Scientist: The target is pyrroline-5-carboxylate reductase from Methylobacteriaceae, possibly just one domain of it: MSEFADLIARAVNPSMTREARESVYGVVKEAVQRLQTRDGMEPDDPRIALQQHLVEETIRDVEADIARFTSLEKLERAHAAQVADEAAAARRR

The starting design is a 90-residue minibinder: SKKILILVPLRLLLLVIKKIPVPDPKGRMKRKIRKFIDKVENENLSKEEIKKDFKKLKKDILDLVDDEKKKKKIKDIFDDFYEILVKVMD

Predicted structure:
């Protein structure tokens, strides 16, 4: 399961639209469901709920990381704009 | 993009196959799957070329497996991932 987490984290990045990221998550969820069926898991098997939880937790963590990256990028751009404005003001003096 | 969605099931396939306890002393199975993934990632293959190459990969991998029980498990996994792959490409 940790290897699935690594795959999900590598397959999505902040430059992707939300729709594209959701499509990746959907493919992973479908693959997990097919593997559970192949292993003969009954619908009430506790491994199904555990595996689904782990996949959803991974998605939540990846989305949080993307949100954090986007916030940091926004702050960096605002800082760069401030520096540029201050430099321009200094030259006018 | 479409290529990212095609690569996801292929990379998942590699992870799943690596967990099956099959003797692969020279890494031939893993290398064949990785080469296919690299080809899809780095070349502009058509849907039909991807389907053809996937089926060839399946055959080549199954030919490397001696244990009939494990061969059947691997075959079924390839068939499952083929269906996902086709859905993604449609």
């Amino acid at each position: 399961m940790s290897e699935f987490a690594d795959l999900i984290a590598r397959a999505v990045n902040p430059s992707m639209t939300r729709e594209a990221r959701e499509s990746v998550y959907g493919v992973v969820k479908e693959a997990v469901q097919r593997l559970q069926t192949r292993d003969g898991m009954e619908p009430d098997d506790p491994r199904i709920a555990l595996q689904q939880h782990l996949v959803e937790e991974t998605i939540r963590d990846v989305e949080a990381d993307i949100a954090r990256f986007t916030s940091l990028e926004k702050l960096e751009r605002a800082h760069a704009a401030q520096v540029a404005d201050e430099a321009a003001a200094a030259r006018r003096r | 993009s479409k290529k990212i969605l095609i690569l996801v099931p292929l990379r998942l396939l590699l992870l799943v196959i690596k967990k099956i306890p099959v003797p692969d002393p020279k890494g031939r199975m893993k290398r064949k799957i990785r080469k296919f993934i690299d080809k899809v990632e780095n070349e502009n293959l058509s849907k039909e070329e991807i389907k053809k190459d996937f089926k060839k990969l399946k055959k080549d991998i199954l030919d490397l497996v001696d244990d009939e029980k494990k061969k059947k498990k691997i075959k079924d996994i390839f068939d499952d991932f083929y269906e996902i792959l086709v859905k993604v490409m449609d």

What does the site look like?

Colleague: It is mostly helical. The binder's first helix lays Leu5, Val8, Leu12 and Leu15 along a hydrophobic patch that includes target Phe4, Leu7, Val24, Val27 and Val28. Its fourth helix covers target Ala31 with Phe81 and Ile84, while its Asp76, Asp80 and Glu83 form salt bridges with an arginine pair, target Arg34 and Arg38. All structures and effects on binding here are computed predictions, not measurements. Each variant is compared with the baseline, the best design so far.

Scientist: Is it true that the K19H, D80P variant binds more poorly than the starting design?

Colleague: Yes, far more poorly by prediction, with no reliable pose. Binder Lys19 only grazes the target, but Asp80 pairs with both target arginines. Proline removes that charge and tends to disrupt helices, so I suspect D80P, though the substitutions are not separated.

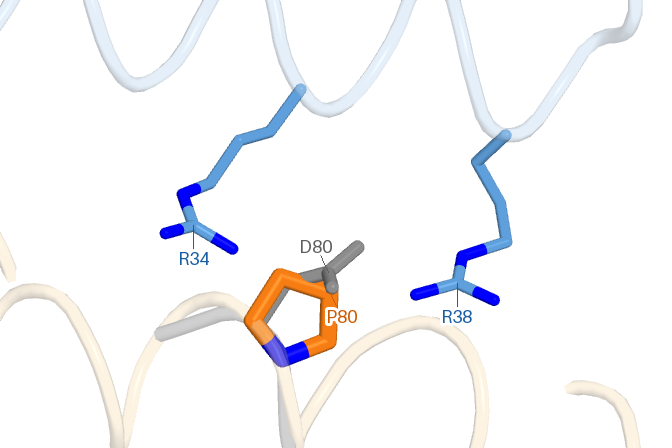
D80P overlaid on the baseline pose, with the old side chain gray, the new one orange, and target Arg34 and Arg38 blue. These views use one predicted model apiece and draw its polar contacts as dashes; a bond that most other predictions lack is treated as absent in the text.

Scientist: Is binding enhanced by D76E with D80R, both in the fourth helix?

Colleague: No, predicted binding is greatly diminished, and the binder's placement becomes uncertain. Glutamate keeps the charge that binder Asp76 offers target Arg38. Arginine at 80, however, puts a positive charge where the target presents two of its own, making repulsion a plausible cause.

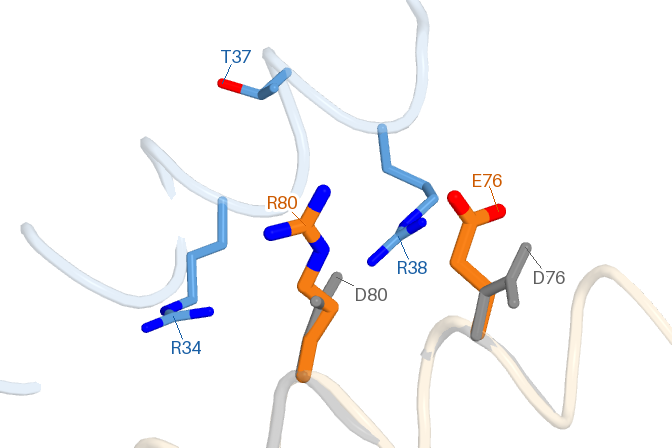
D80R and D76E overlaid on the baseline pose, beside target Arg34 and Arg38.

Scientist: Should L12N with K19R, in the first helix, be avoided?

Colleague: Yes, expected binding drops steeply, and no dependable complex emerges. Binder Leu12 nestles among target Phe4, Leu7 and Val28. Their side chains offer asparagine no hydrogen bonds, which may matter more than exchanging one positive residue for another at the edge.

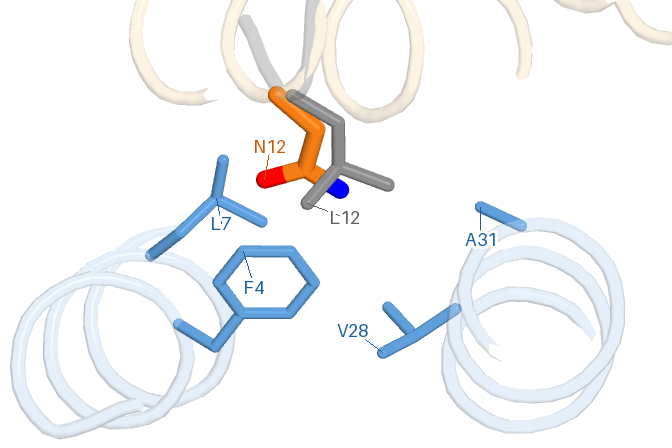
L12N overlaid on the baseline pose, among target Phe4, Leu7, Val28 and Ala31.

Scientist: Characterise the effect of L12K with D80L.

Colleague: Very unfavourable: modelled binding suffers, leaving no trustworthy pose. Both substitutions look mismatched. Lysine brings a charge into the hydrophobic patch, while leucine cannot replace the salt bridges from binder Asp80 to the target arginines.

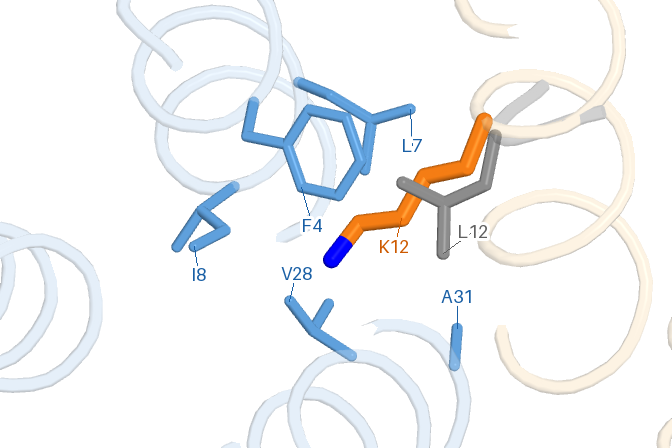
L12K overlaid on the baseline pose, among target Phe4, Leu7, Ile8 and Val28.

Scientist: Would the P9V, R11Q variant outcompete the baseline?

Colleague: Yes, it is predicted to, and it becomes the baseline. Binder Gln11 rests against target Leu7 as arginine does, while binder Val9 touches target Val27 less than proline does. The contacts therefore don't explain the gain. Removing proline may steady the first helix, but either substitution could be responsible.

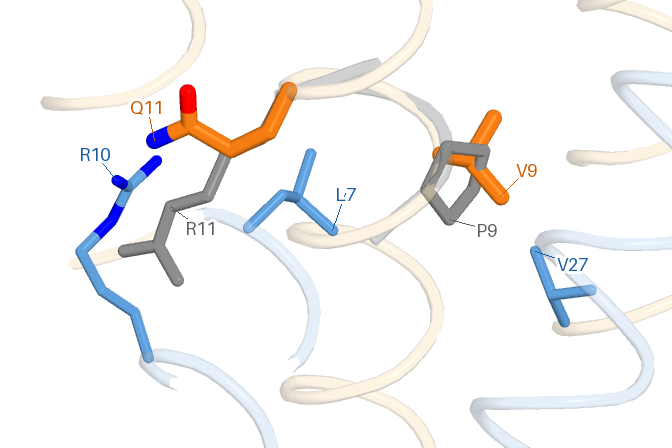
R11Q and P9V with target Leu7, Arg10 and Val27.

Scientist: What is the expected outcome of L15I, further along that helix?

Colleague: Likely improved, so it is carried forward. Binder Ile15 still meets target Glu3 and Phe4 but gives up Leu7, and binder Val8 leaves target Val24. Isoleucine branches closer to the backbone and may fit this spot better, although the contacts offer no clear reason.

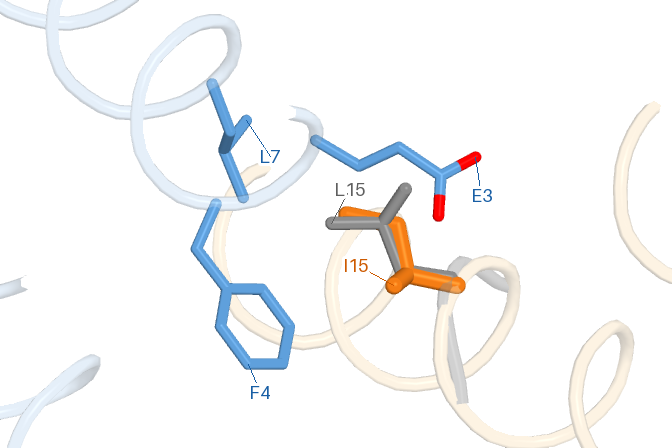
L15I beside target Glu3, Phe4 and Leu7.

Scientist: Does the K19R, E83D variant bind more poorly than this baseline?

Colleague: No, predicted binding is comparable, and neither substitution is kept. Binder Arg19 gains a salt bridge to target Glu3. The shorter binder Asp83 retains the bridge to target Arg34 but no longer lies against it. These changes may cancel, or both may matter little.

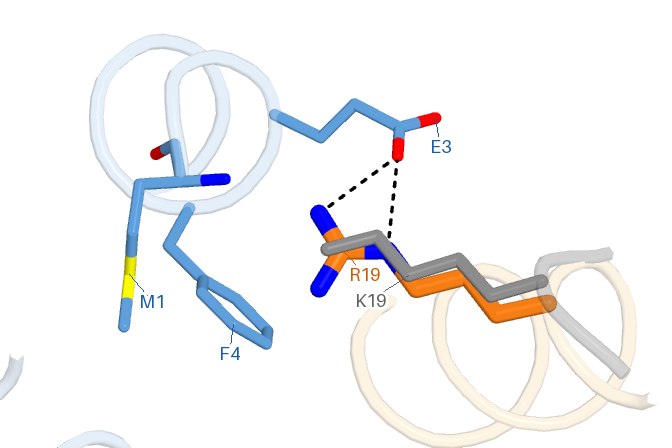
K19R near target Met1, Glu3 and Phe4.

Scientist: Is binding enhanced by L5T with D80Q?

Colleague: No, it is predicted to fall sharply. Binder Thr5 hydrogen-bonds to target Ser23 and touches Val27 in place of Val24. Binder Gln80 hydrogen-bonds to target Arg34, but the salt bridges from that position disappear. A neutral amide is probably a poor replacement for the acid, though L5T may contribute.

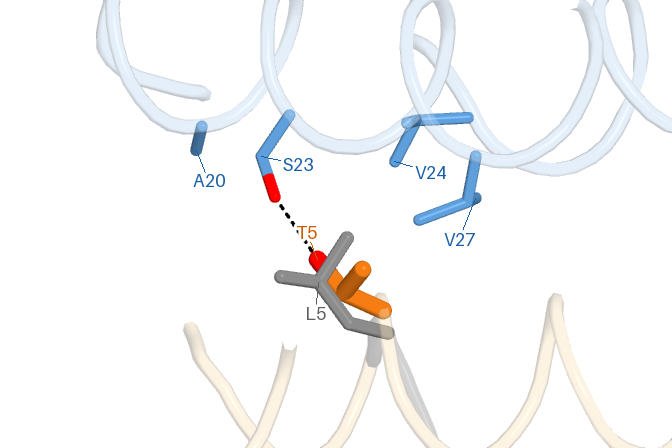
L5T beside target Ser23, Val24 and Val27.

Scientist: Should D76Y with I84Q be avoided?

Colleague: Yes, computed binding drops a long way. Binder Tyr76 loses the salt bridge to target Arg38 and hardly reaches it. Binder Gln84 trades packing against target Glu30, Ala31 and Arg34 for a hydrogen bond to Glu30, and binder Phe81 also leaves Ala31. Added contacts from the first helix apparently cannot compensate.

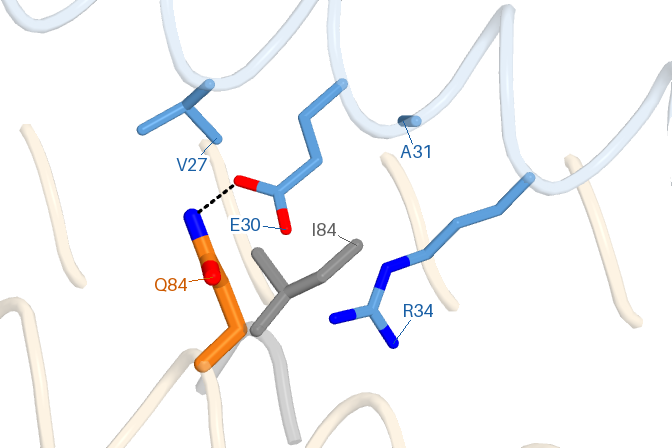
I84Q with target Val27, Glu30, Ala31 and Arg34.

Scientist: How would you characterise I15Y with V88L?

Colleague: Strongly unfavourable in the prediction, with no convincing bound arrangement. In the baseline, binder Ile15 fits against target Glu3 and Phe4, while binder Val88 just brushes target Val27. Both substitutions add bulk, so crowding is possible at either.

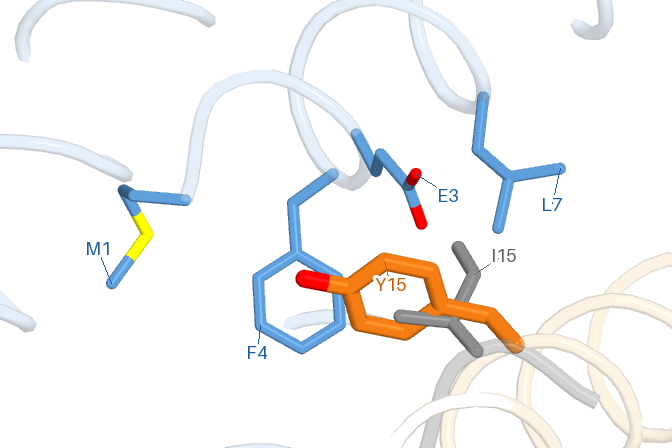
I15Y near target Glu3, Phe4 and Leu7.

Scientist: Would the L12N, P25V variant outcompete the baseline?

Colleague: No, it is expected to lose by a wide margin. Binder Asn12 touches target Phe4 and Ala31 but lacks leucine's contacts with Leu7, Val27 and Val28. Binder position 25 lies in a loop with no consistent target contact either way. Lost hydrophobic packing seems the likelier cause, although the loop change could affect the fold.

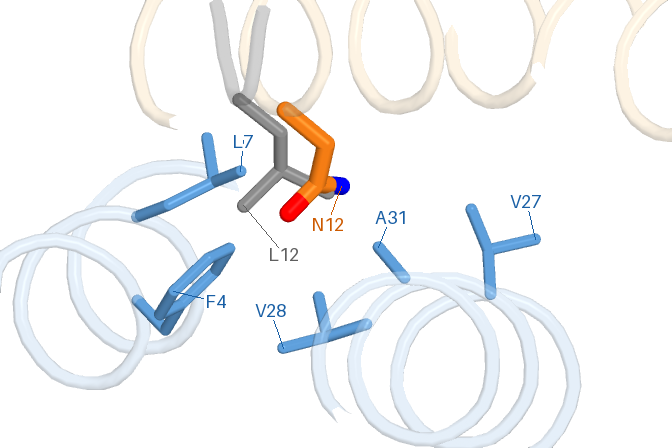
L12N among target Phe4, Leu7, Val27, Val28 and Ala31.

Scientist: What is the expected outcome of K19R alone?

Colleague: Likely comparable, so the baseline stands. Binder Arg19 again bridges to target Glu3, perhaps earning little because water competes for charges at the rim. This also suggests that E83D is roughly neutral, and that L12N drives the loss when paired with K19R.

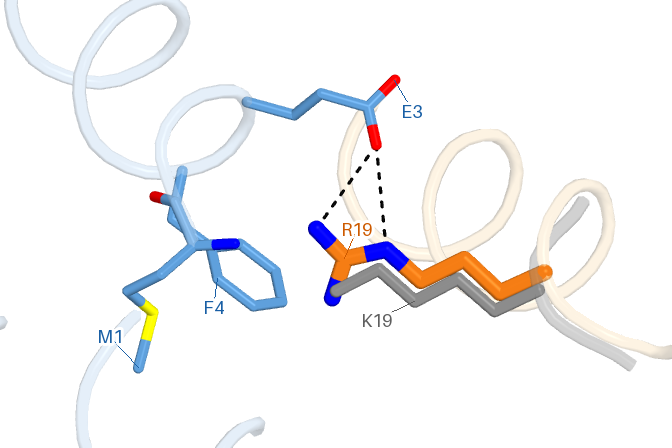
K19R with target Met1, Glu3 and Phe4.

Scientist: Is it true that L5Y with I84V weakens binding?

Colleague: Yes, the predicted loss is large, and the pose is unresolved. Tyrosine may be too big for the place binder Leu5 occupies against target Ser23 and Val24. Valine, meanwhile, offers less surface than binder Ile84 for covering target Ala31. Either could account for it.

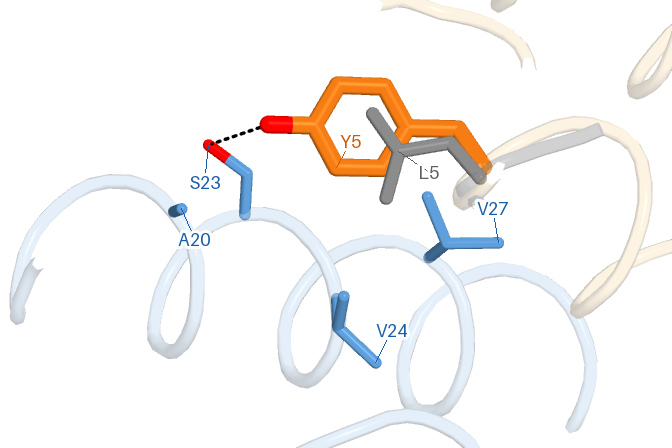
L5Y beside target Ala20, Ser23, Val24 and Val27.

Scientist: Is binding enhanced by V16G with M89L?

Colleague: Yes, predicted binding is enhanced, and both join the baseline. Binder Gly16 nearly gives up valine's contact with target Leu35, but binder Ile77 now meets target Leu35 and Arg38, and binder Leu12 reaches target Ala31. Binder Ile84 loses its contact with target Arg34. Removing a side chain may let the helices settle differently. Binder position 89 has no lasting target contact before or after, yet could act through the fold, so neither substitution gets sole credit.

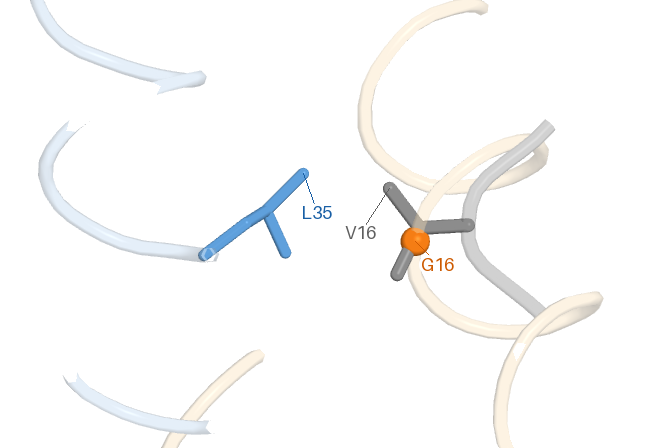
V16G beside target Leu35.

Scientist: Should D80Y be avoided?

Colleague: Yes, modelled binding drops heavily. Binder Tyr80 still lies against target Arg34 but forms no salt bridge with it or Arg38. The baseline's bridge from binder Lys73 to target Asp39 also goes. As a lone substitution, this is direct support for position 80 needing charge as well as contact.

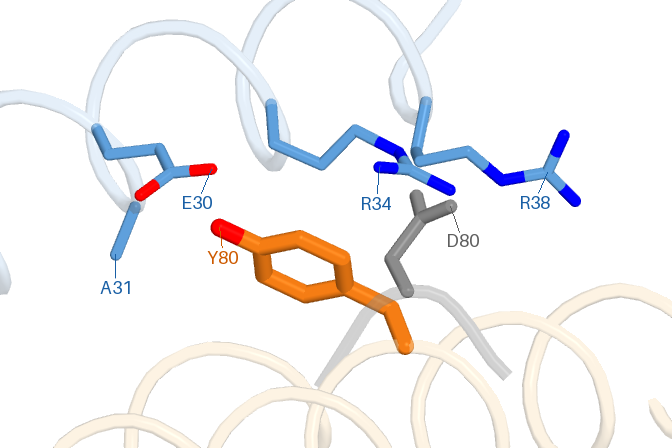
D80Y with target Glu30, Ala31, Arg34 and Arg38.

Scientist: Characterise the effect of K73N with F81W.

Colleague: Unfavourable: predicted binding suffers, though less than with D80Y. Binder Asn73 loses the bridge to target Asp39. Binder Trp81 covers target Ala31 and Leu35 as phenylalanine does, but binder Ile84 and Ile77 respectively lose those same partners. The larger ring may displace its neighbours, or the missing charge may be the cost.

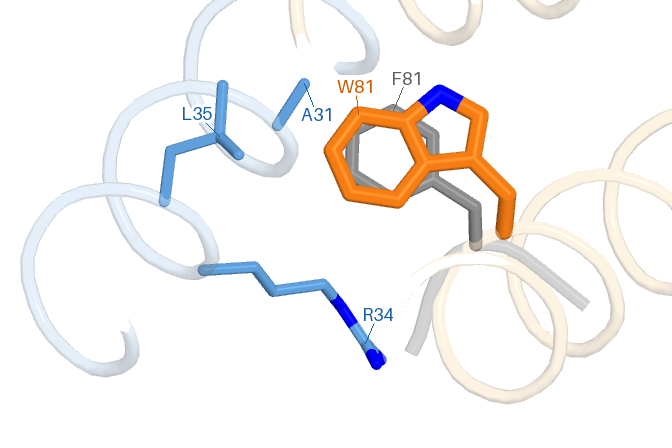
F81W beside target Ala31, Arg34 and Leu35.

Scientist: Would the I84W variant outcompete the baseline?

Colleague: No, it is predicted to lose badly. Binder Trp84 adds contacts with target Val27 and Arg34 and a hydrogen bond to Glu30. However, binder Lys73 and Asp76 lose their salt bridges, and binder Phe81 leaves target Ala31. The ring seems to gain local contact by unseating the rest of its helix.

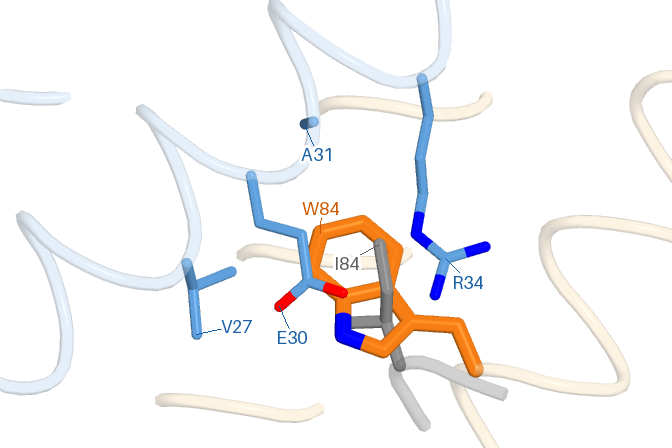
I84W with target Val27, Glu30, Ala31 and Arg34.

Scientist: What outcome is expected for D76H with D80Q?

Colleague: Likely impaired. Binder His76 stays against target Arg38, and binder Gln80 hydrogen-bonds to target Arg34, but neither forms a salt bridge, and binder Lys73 loses its own. Polar contact again appears insufficient to replace charge pairing here.

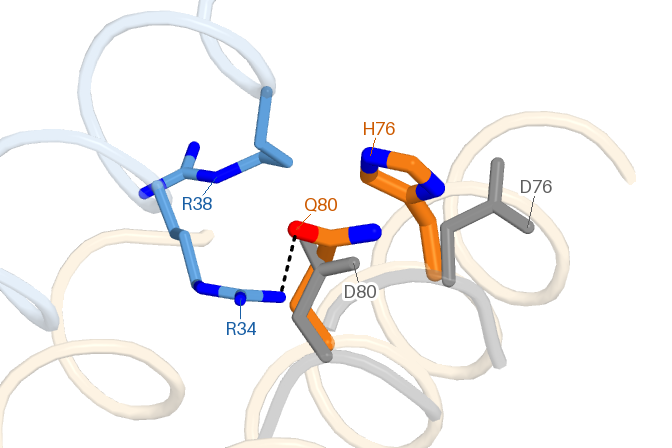
D80Q and D76H beside target Arg34 and Arg38.

Scientist: Does the L5V variant bind more poorly than the baseline?

Colleague: No, computed binding is comparable, so leucine stays. Binder Val5 keeps target Ser23 and exchanges Val24 for Val27, while extra contacts along the first helix bring no clear benefit. The position seems to tolerate a smaller hydrophobic residue.

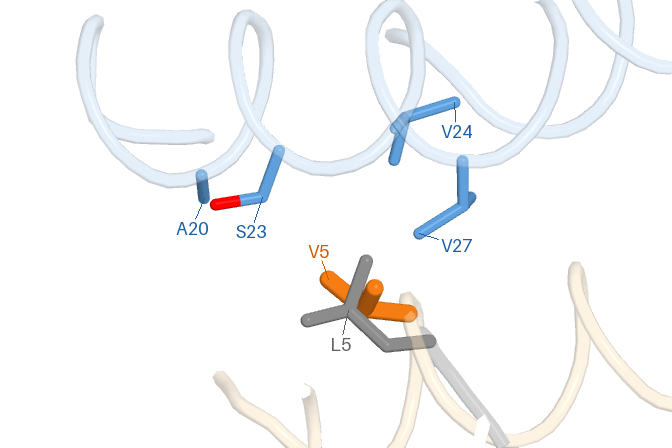
L5V near target Ser23, Val24 and Val27.

Scientist: Which design is best overall?

Colleague: The one carrying P9V, R11Q, L15I, V16G and M89L, which has a confidently modelled interface and is predicted to bind far better than the start: SKKILILVVLQLLLIGIKKIPVPDPKGRMKRKIRKFIDKVENENLSKEEIKKDFKKLKKDILDLVDDEKKKKKIKDIFDDFYEILVKVLD

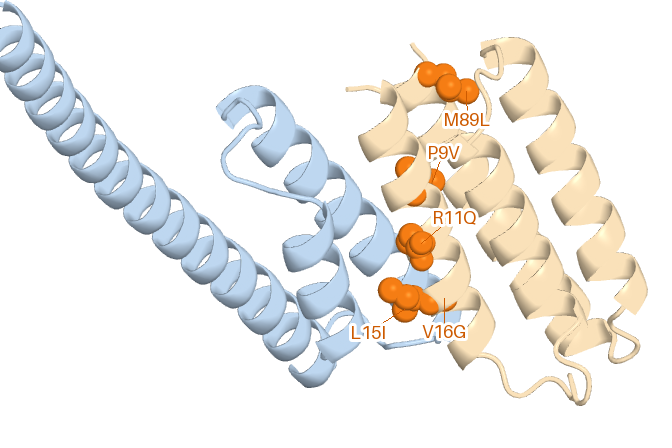
The final complex, with the target pale blue, the binder pale orange and side chains that differ from the start as orange spheres.

Scientist: So what does this target want from a binder?

Colleague: The predictions favour a hydrophobic face next to matched charges. On the first helix, they favour Leu12 in the patch around target Phe4, Leu7 and Val28, isoleucine over leucine at 15, and leucine or valine at 5. Val9 with Gln11, and Gly16 with Leu89, are supported only as pairs.

On the fourth helix, they favour Asp80 between target Arg34 and Arg38, probably helped by binder Asp76, an acid at 83, and Lys73 facing target Asp39. Binder Ile77, Phe81 and Ile84 provide the hydrophobic cover around target Ala31 and Leu35.

They argue against polar or charged residues at binder position 12, removing the acid at 80, and tryptophan at 84. Larger aromatics at 5, 15 and 81 are also suspect, though seen only alongside other substitutions. An extra contact is not enough in itself: a salt bridge at the rim changes little, and added bulk can cost interactions further along the helix.